Editing a nanobody against a STAS domain-containing protein

The target is a STAS domain-containing protein from Actinomycetes: MTIEWNYTVQGRIAVLSVTGYLGPDAVRRFTGAIGWVAARDSGPVILDLTDLRGWSAEGQQAITEAARHLADAGRTLELAAIPADGSLVPTADCPPIPVHADLAAALIAHPAGSRD

The starting nanobody, numbered sequentially rather than by an antibody scheme, is: QVQLVESGGGLVQTGDSLRLSCAASGRTISDYHMGWFRQAPGKERELVAAILAFDDPTYYADFAKGRFTISRDNAKNMLYLRMSSLKPEDTAVYYCAASLDFWALLKPLSGIYWGQGTQVTVSS

The predicted pose of the binder on its target:
Amino acid sequence: MTIEWNYTVQGRIAVLSVTGYLGPDAVRRFTGAIGWVAARDSGPVILDLTDLRGWSAEGQQAITEAARHLADAGRTLELAAIPADGSLVPTADCPPIPVHADLAAALIAHPAGSRD
Amino acid sequence: QVQLVESGGGLVQTGDSLRLSCAASGRTISDYHMGWFRQAPGKERELVAAILAFDDPTYYADFAKGRFTISRDNAKNMLYLRMSSLKPEDTAVYYCAASLDFWALLKPLSGIYWGQGTQVTVSS
Repeated sequence: MTIEWNYTVQGRIAVLSVTGYLGPDAVRRFTGAIGWVAARDSGPVILDLTDLRGWSAEGQQAITEAARHLADAGRTLELAAIPADGSLVPTADCPPIPVHADLAAALIAHPAGSRD
Repeated sequence: QVQLVESGGGLVQTGDSLRLSCAASGRTISDYHMGWFRQAPGKERELVAAILAFDDPTYYADFAKGRFTISRDNAKNMLYLRMSSLKPEDTAVYYCAASLDFWALLKPLSGIYWGQGTQVTVSS
């Protein structure tokens, strides 16, 4: 069981859409995808989870680690549409990860070009 | 453990093309994020290009865009870097790199398998 992903840009906002199940076997593909997005763009990153069925503890850790890497560069990782089965949000030493009800809500919160 | 051996370096003139090869052994490279790095004398090792283990998206540093092409041949367990329009600024030792963690290739830390390097010298 693994993931598939798709990348789009809306204004200055990178959107990484992830489908499938983010379990232990999917972590390397996910970290590759989000790292590649991070290398290509300089603005906020929205992780769109609308069609993601859930995640394991390892998958959740991969998301929080991506948030930390982005925060080190002064950038934000934000989530849209957290799966019901994966409602646990890591908190410990993780930077804040804004969570939105869906992708539309996340995009409204980040008007293009509002933050230089 | 994966072992990496670069070849194809040499002395070329400004404007020339060159293809570097990286032969991998011990493990199949299809499972690794792969990259090429370079290090000029007195400078830090820097990422030139990378190719992801899955789906094969590629990344290029700004200086490499439009001039360099990274590719892999999983059947032969080979990684390549085709360099064109070479400049004296491209003079460096070029290293093949492999990692299970793509973040390590973006910020070189521990967890990277390195080759021994191959010298590329571009004369003016």

All structures and changes in binding described here are computed by a model, not measured.

What happens with the binder edits Leu52→Asp + Leu100→Trp + Phe102→Met? Leu52 in CDR2 and Phe102 in CDR3 cover target Gly32 and Trp36, Phe102 also meets Gly35, and Leu100 in CDR3 rests against target Arg28.

Prediction: The calculation strongly disfavors this variant and cannot place it reliably, so the starting design remains the reference, the best so far. A charge on a nonpolar patch may be costly, though any of the edits could contribute.

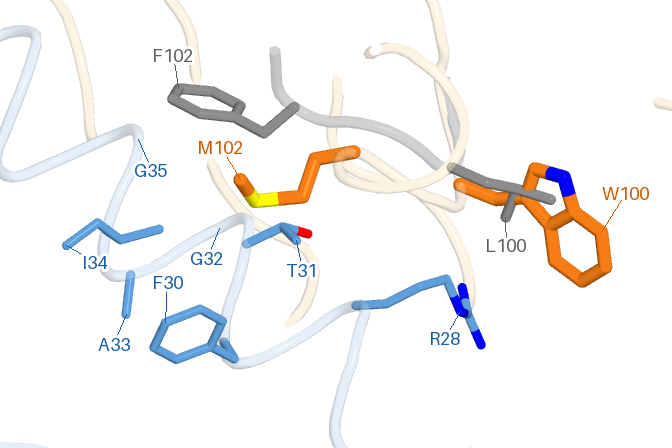
Leu100→Trp + Phe102→Met laid onto the earlier pose near target Arg28, Gly32 and Gly35, with old side chains gray, new ones orange and target residues blue. Each close-up shows one of several predicted models, with close polar atoms joined by dashes; some don't hold up in repeat predictions, and the text doesn't count them.

How does Asp31→Asn + Phe54→Arg fare? Asp31 in CDR1 makes a backbone hydrogen bond to target Arg28, and Phe54 in CDR2 lies against target Arg28 and Arg29.

Prediction: Binding is expected to be much worse, and no dependable pose emerges. Removing an acid and adding a positive charge beside the target's arginines probably creates repulsion.

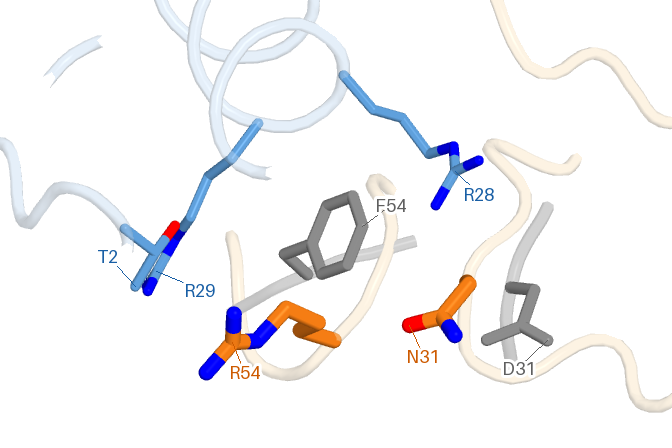
Phe54→Arg + Asp31→Asn beside target Arg28 and Arg29.

What about Pro57→Phe + Leu100→Asp? Pro57 in CDR2 touches target Trp5 and Trp36, while Leu100 leans on target Arg28.

Prediction: The pair is expected to enhance affinity and becomes the reference. Phe57 meets the same tryptophans, and Asp100 forms a salt bridge with Arg28. Binder His33 also gains contact with Arg28, and binder Leu52 and Asp55 settle against Trp5. Both aromatic packing and charge pairing plausibly contribute.

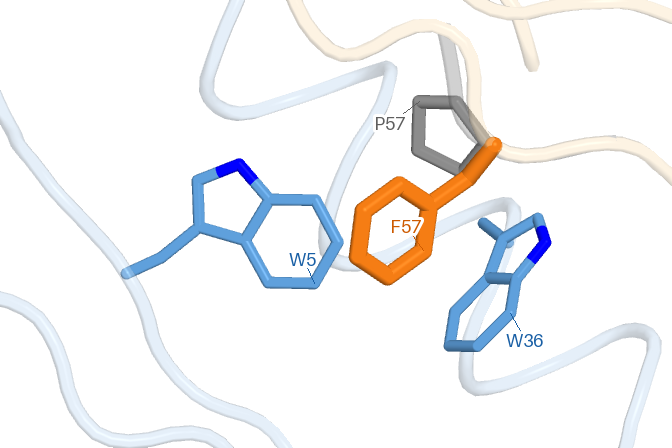
Pro57→Phe with target Trp5 and Trp36.

What follows from Leu52→Thr + Thr58→Val + Asp100→Asn? Leu52 now contacts target Trp5, Gly32 and Trp36, Thr58 in CDR2 has a backbone hydrogen bond to Trp36, and Asp100 pairs with target Arg28.

Prediction: By the model, this variant is far less likely to bind, and its placement is uncertain. Asparagine cannot keep the salt bridge, and threonine offers the tryptophans less nonpolar surface, so either loss may matter.

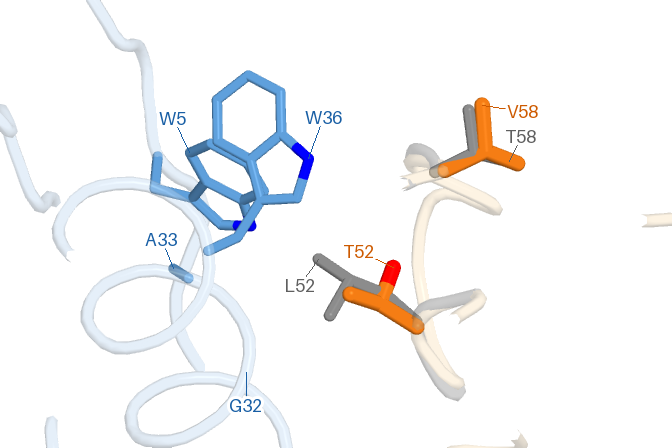
Leu52→Thr + Thr58→Val laid onto the earlier pose near target Trp5, Gly32 and Trp36.

How does the model respond to Tyr59→Arg + Asp100→Asn? Tyr59 in CDR2 sits against target Ala39, and Asp100 bridges to target Arg28.

Prediction: The edits are expected to reduce affinity sharply. Arg59 still touches Ala39 and hydrogen bonds to its backbone, but Asn100 only grazes target Arg28 and Thr31, and binder Leu52 loses target Trp5. The new bond apparently cannot offset the lost salt bridge, and Arg59 may also be repelled by target Arg40.

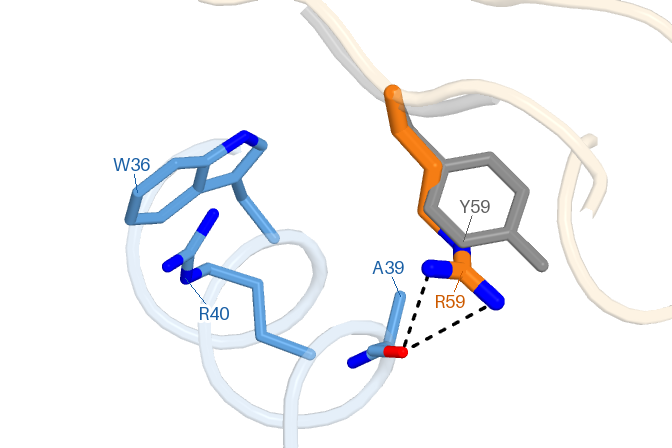
Tyr59→Arg near target Trp36, Ala39 and Arg40.

What does Phe57→Ile + Tyr59→Ile do? These rings contact the target's Trp5 and Trp36, and its Ala39, respectively.

Prediction: The variant is predicted to bind worse. Ile57 keeps both tryptophan contacts, while Ile59 touches Trp36 instead of Ala39. Smaller branched side chains may cover this surface less fully than the rings do.

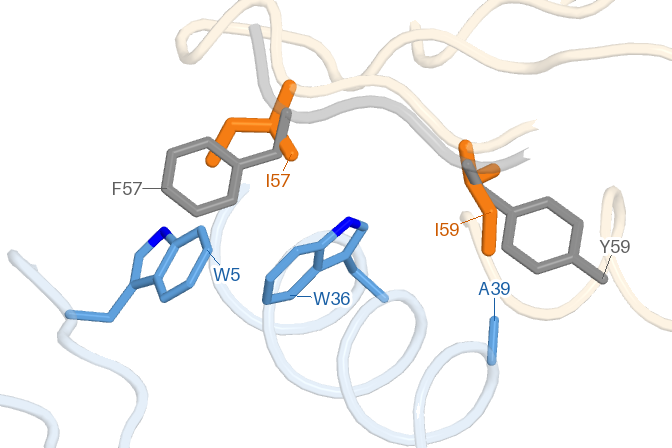
Phe57→Ile + Tyr59→Ile with target Trp5, Trp36 and Ala39.

Where does Leu52→Ile + Asp55→Val lead? Leu52 lies against target Trp5, Gly32 and Trp36. Asp55 in CDR2 touches and hydrogen bonds to Trp5, and forms a salt bridge with target Arg29.

Prediction: This pair is expected to hurt greatly, leaving no trustworthy pose. Valine's side chain can make neither polar interaction, which makes it a likelier cause than the conservative edit at 52.

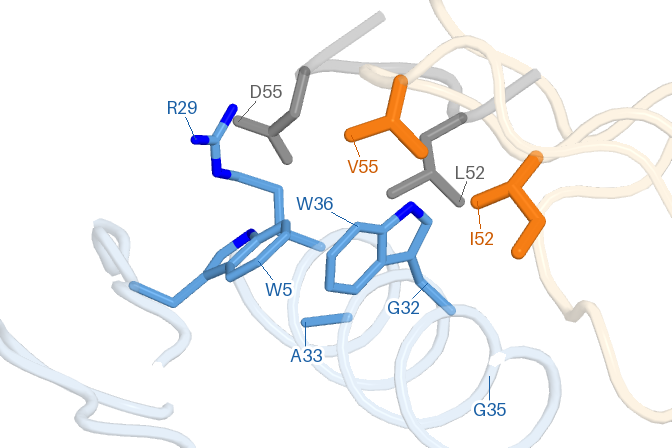
Leu52→Ile + Asp55→Val near target Trp5, Arg29 and Trp36.

What is the effect of Asp31→Tyr + Phe54→Trp + Asp55→Ser? Asp31 bonds through backbone to target Arg28, Phe54 covers target Arg28 and Arg29, and Asp55 links target Trp5 and Arg29.

Prediction: The set is heavily disfavored by the calculation, and its contacts are unresolved. It removes acids and adds bulk beside the arginines, possibly spoiling both charge balance and fit.

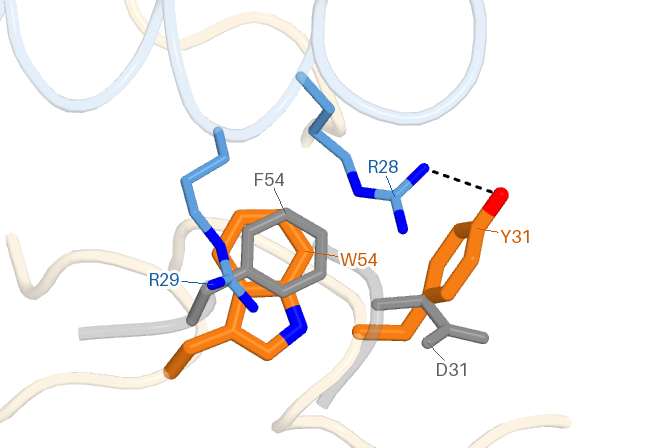
Phe54→Trp + Asp31→Tyr beside target Arg28 and Arg29.

How about Leu52→Asn + Leu106→Ala? Leu52 occupies the target's patch of Trp5, Gly32 and Trp36, and Leu106 in CDR3 touches target Gly35 and Ala39.

Prediction: Much worse binding is predicted, with no settled arrangement of the chains. Glycine and alanine leave the helix face open to close packing, and a polar or shortened binder side chain probably covers it poorly.

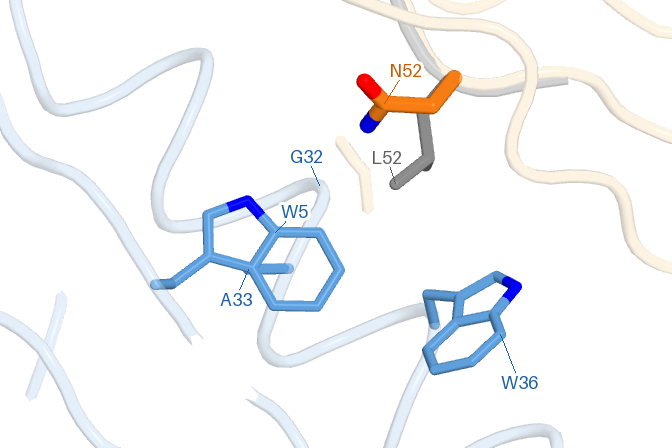
Leu52→Asn laid onto the earlier pose near target Trp5, Gly32 and Trp36.

What comes of Tyr59→Phe + Leu106→Phe? Both old residues touch target Ala39, and Leu106 also meets target Gly35.

Prediction: The model finds binding far less likely and offers no reliable complex. A rigid ring at 106 may crowd the helix, although the lost hydroxyl at 59 cannot be ruled out.

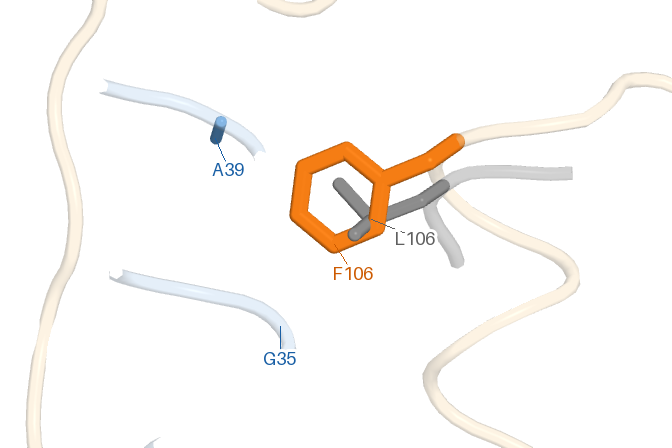
Leu106→Phe with target Gly35 and Ala39.

How does Asp55→Tyr + Tyr59→Asp compare with the reference? Asp55 engages target Trp5 and Arg29, and Tyr59 rests on target Ala39.

Prediction: A large drop in affinity is expected. Tyr55 keeps the contact and hydrogen bond with Trp5 but loses the Arg29 salt bridge, while Asp59 only brushes target Trp36, Ala39 and Arg40. The missing charge pair is a plausible cause, perhaps along with looser packing at 59.

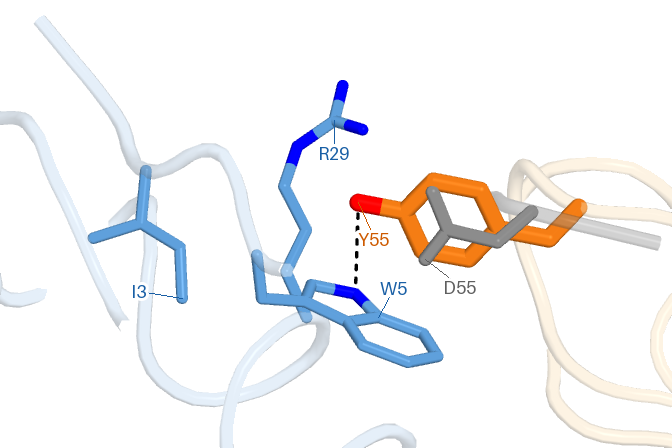
Asp55→Tyr near target Ile3, Trp5 and Arg29.

What happens with Leu52→Ile + Phe54→Ile + Tyr59→Asp? On the target, Leu52 touches Trp5, Gly32 and Trp36, Phe54 touches Arg28 and Arg29, and Tyr59 touches Ala39.

Prediction: The calculation favors this set, which becomes the reference. Ile52 keeps leucine's partners, Ile54 retains only Arg29, and Asp59 lies against target Arg40 in a salt bridge. Binder His33 gains a hydrogen bond to target Thr31 and binder Ala53 reaches Arg28, while binder Leu106 leaves Ala39.

The new charge pair may explain the gain, though it is not isolated. Ile52 and Asp59 each appear earlier in a disfavored variant lacking Asp55, which suggests that losing Asp55 is the trouble in those trials.

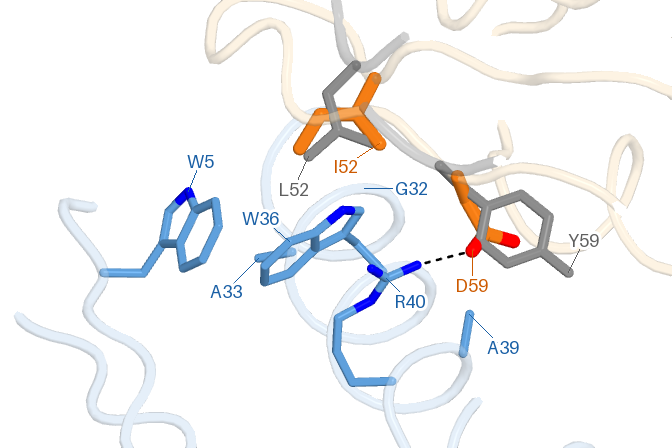
Leu52→Ile + Tyr59→Asp with target Trp5, Trp36, Ala39 and Arg40.

What does Ile54→Phe + Pro108→Leu do? Ile54 contacts target Arg29, while Pro108 in CDR3 has no consistent partner on the target.

Prediction: This variant is predicted to bind better, and both edits pass into the reference. Phe54 again spans target Arg28 and Arg29, as binder Ala53 gives up Arg28. Leu108 makes no lasting contact, but neighboring Lys107 now touches and hydrogen bonds to target His69 and regains the starting design's salt bridge with target Asp72. The flat ring may suit the arginines better, and replacing proline may let CDR3 adjust.

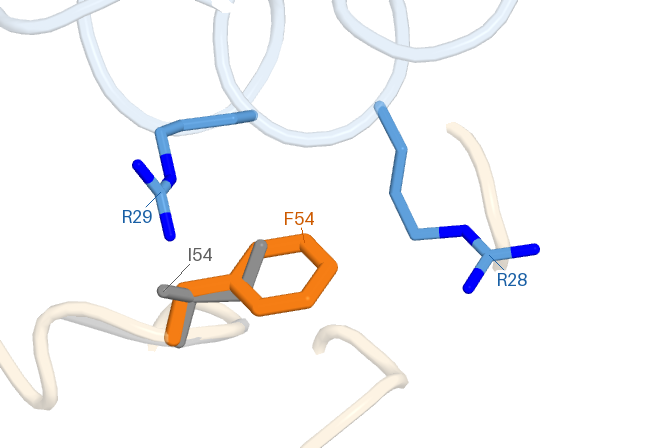
Ile54→Phe beside target Arg28 and Arg29.

What follows from Ile52→Leu + Phe57→Pro? Both current residues contact target Trp5 and Trp36, and Ile52 also meets target Gly32.

Prediction: Restoring these starting residues is expected to hurt badly, and the pose becomes uncertain. Proline probably covers the tryptophans less well, but the starting design forms a modelled interface with this same pair, so contacts alone do not explain the size of the drop.

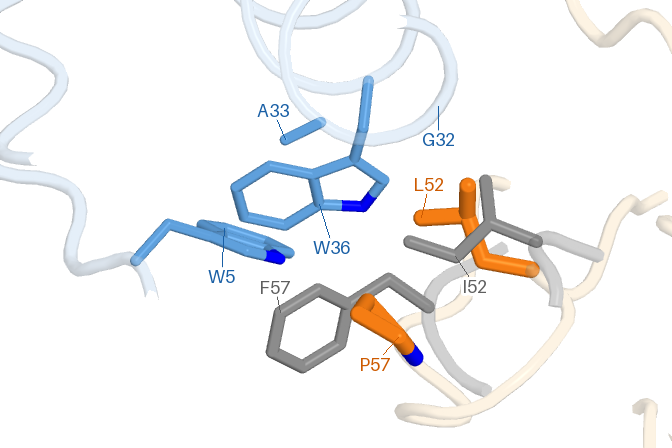
Ile52→Leu + Phe57→Pro near target Trp5, Gly32 and Trp36.

How does Asp55→Thr + Phe102→Ile + Trp103→Leu fare? Asp55 holds target Trp5 and Arg29. Phe102 lies along target Thr31, Gly32, Gly35 and Trp36, with a backbone hydrogen bond to Thr31. Trp103 in CDR3 spans target Thr31, Ile34, Gly35, Ala38, Ala66 and His69.

Prediction: The variant is much less likely to bind, by the model, and has no clear placement. Smaller side chains probably leave gaps along the helices, on top of the charge lost at 55.

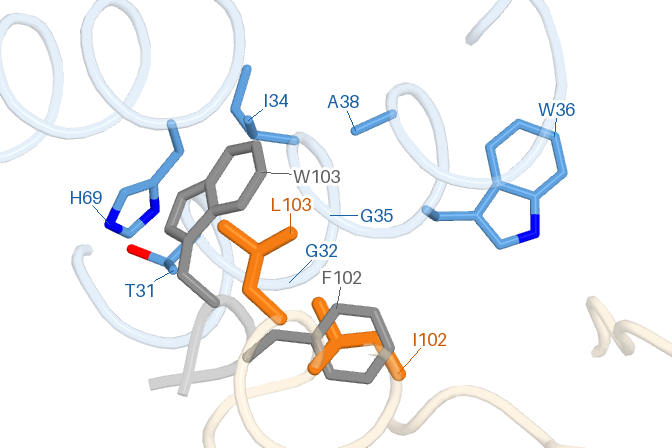
Trp103→Leu + Phe102→Ile with target Thr31, Ile34, Gly35, Trp36 and His69.

What about Asp55→Ile + Phe102→Tyr? Asp55 bonds to target Trp5 and Arg29, and Phe102 covers the target helix around Gly32 and Gly35.

Prediction: Affinity is expected to fall steeply, with no convincing pose. Tyrosine's hydroxyl may fit poorly against the helix, but losing Asp55 could be enough by itself.

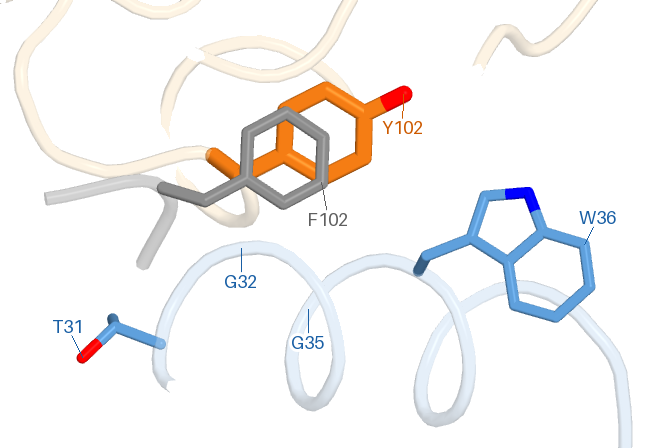
Phe102→Tyr near target Thr31, Gly32, Gly35 and Trp36.

Where does Phe54→Tyr + Phe102→Leu + Leu106→Phe lead? Phe54 lies on target Arg28 and Arg29, Phe102 on the helix from target Thr31 to Trp36, and Leu106 on target Gly35.

Prediction: The calculation strongly disfavors the combination and leaves its contacts undefined. Both CDR3 positions stay hydrophobic, so shape may matter there, though the hydroxyl added at 54 could also contribute.

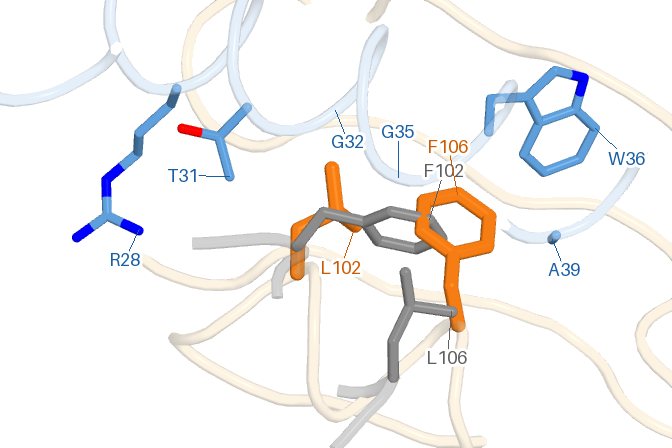
Phe102→Leu + Leu106→Phe with target Gly32, Gly35, Trp36 and Ala39.

What is the effect of Asp31→Glu + Phe54→Trp? Asp31 has its backbone hydrogen bond to target Arg28, and Phe54 contacts target Arg28 and Arg29.

Prediction: The pair is predicted to bind far worse and cannot be positioned with confidence. Charge is unchanged, so the larger side chains may simply fit poorly around the arginines.

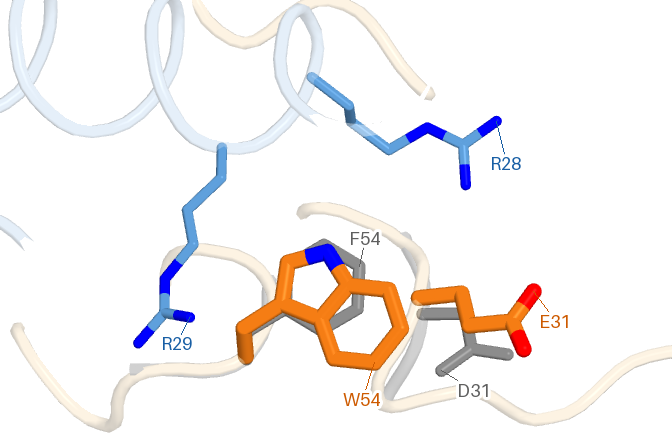
Phe54→Trp + Asp31→Glu beside target Arg28 and Arg29.

What comes of Thr58→Ser + Asp100→Ala? Thr58 makes a backbone hydrogen bond to target Trp36, and Asp100 pairs with target Arg28.

Prediction: These edits are expected to reduce affinity greatly, and no reliable structure results. Serine could keep a backbone bond, whereas alanine cannot form a salt bridge, so the loss of Asp100 is the likelier cause.

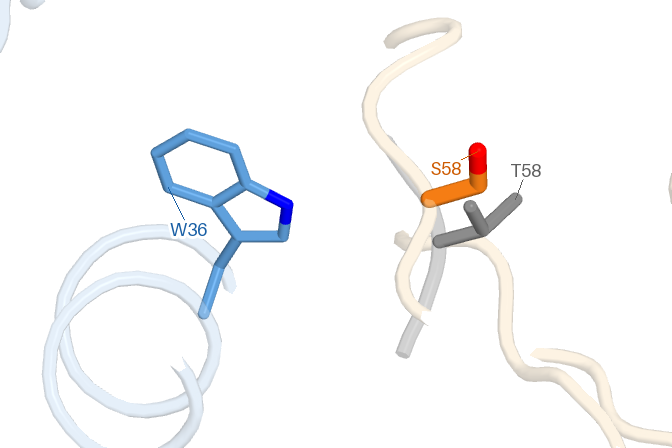
Thr58→Ser with target Trp36.

The best design overall carries Leu52→Ile + Pro57→Phe + Tyr59→Asp + Leu100→Asp + Pro108→Leu. It is predicted to bind far better than the start, with a confidently modelled interface, although binder Arg27 sits near the like charge of target Arg28.

Its sequence is: QVQLVESGGGLVQTGDSLRLSCAASGRTISDYHMGWFRQAPGKERELVAAIIAFDDFTDYADFAKGRFTISRDNAKNMLYLRMSSLKPEDTAVYYCAASDDFWALLKLLSGIYWGQGTQVTVSS

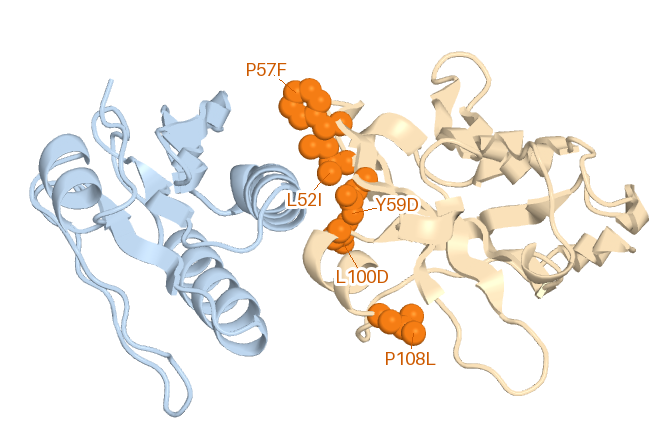
The whole final complex, with the target pale blue, the binder pale orange and side chains that differ from the start as orange spheres.

Against this target, the predictions favor acidic side chains around a closely fitted nonpolar center. Binder Asp100, Asp55 and Asp59 pair with target Arg28, Arg29 and Arg40, respectively. Binder Ile52 and Phe57 cover the target's tryptophans, Phe54 lays a ring against Arg28 and Arg29, and Phe102, Trp103 and Leu106 fit the helix face around target Gly35. Binder Asp31, His33 and Thr58 add hydrogen bonds, and Lys107 supplies a positive partner for target Asp72.

The predictions disfavor variants that remove the acid at 55 or 100, put a polar residue at 52, enlarge Phe54, resize Leu106 or replace the rings at 57, 102 and 103. Because every trial combines edits, these preferences are inferences, best supported where the same pattern recurs, as with Asp55 and Asp100.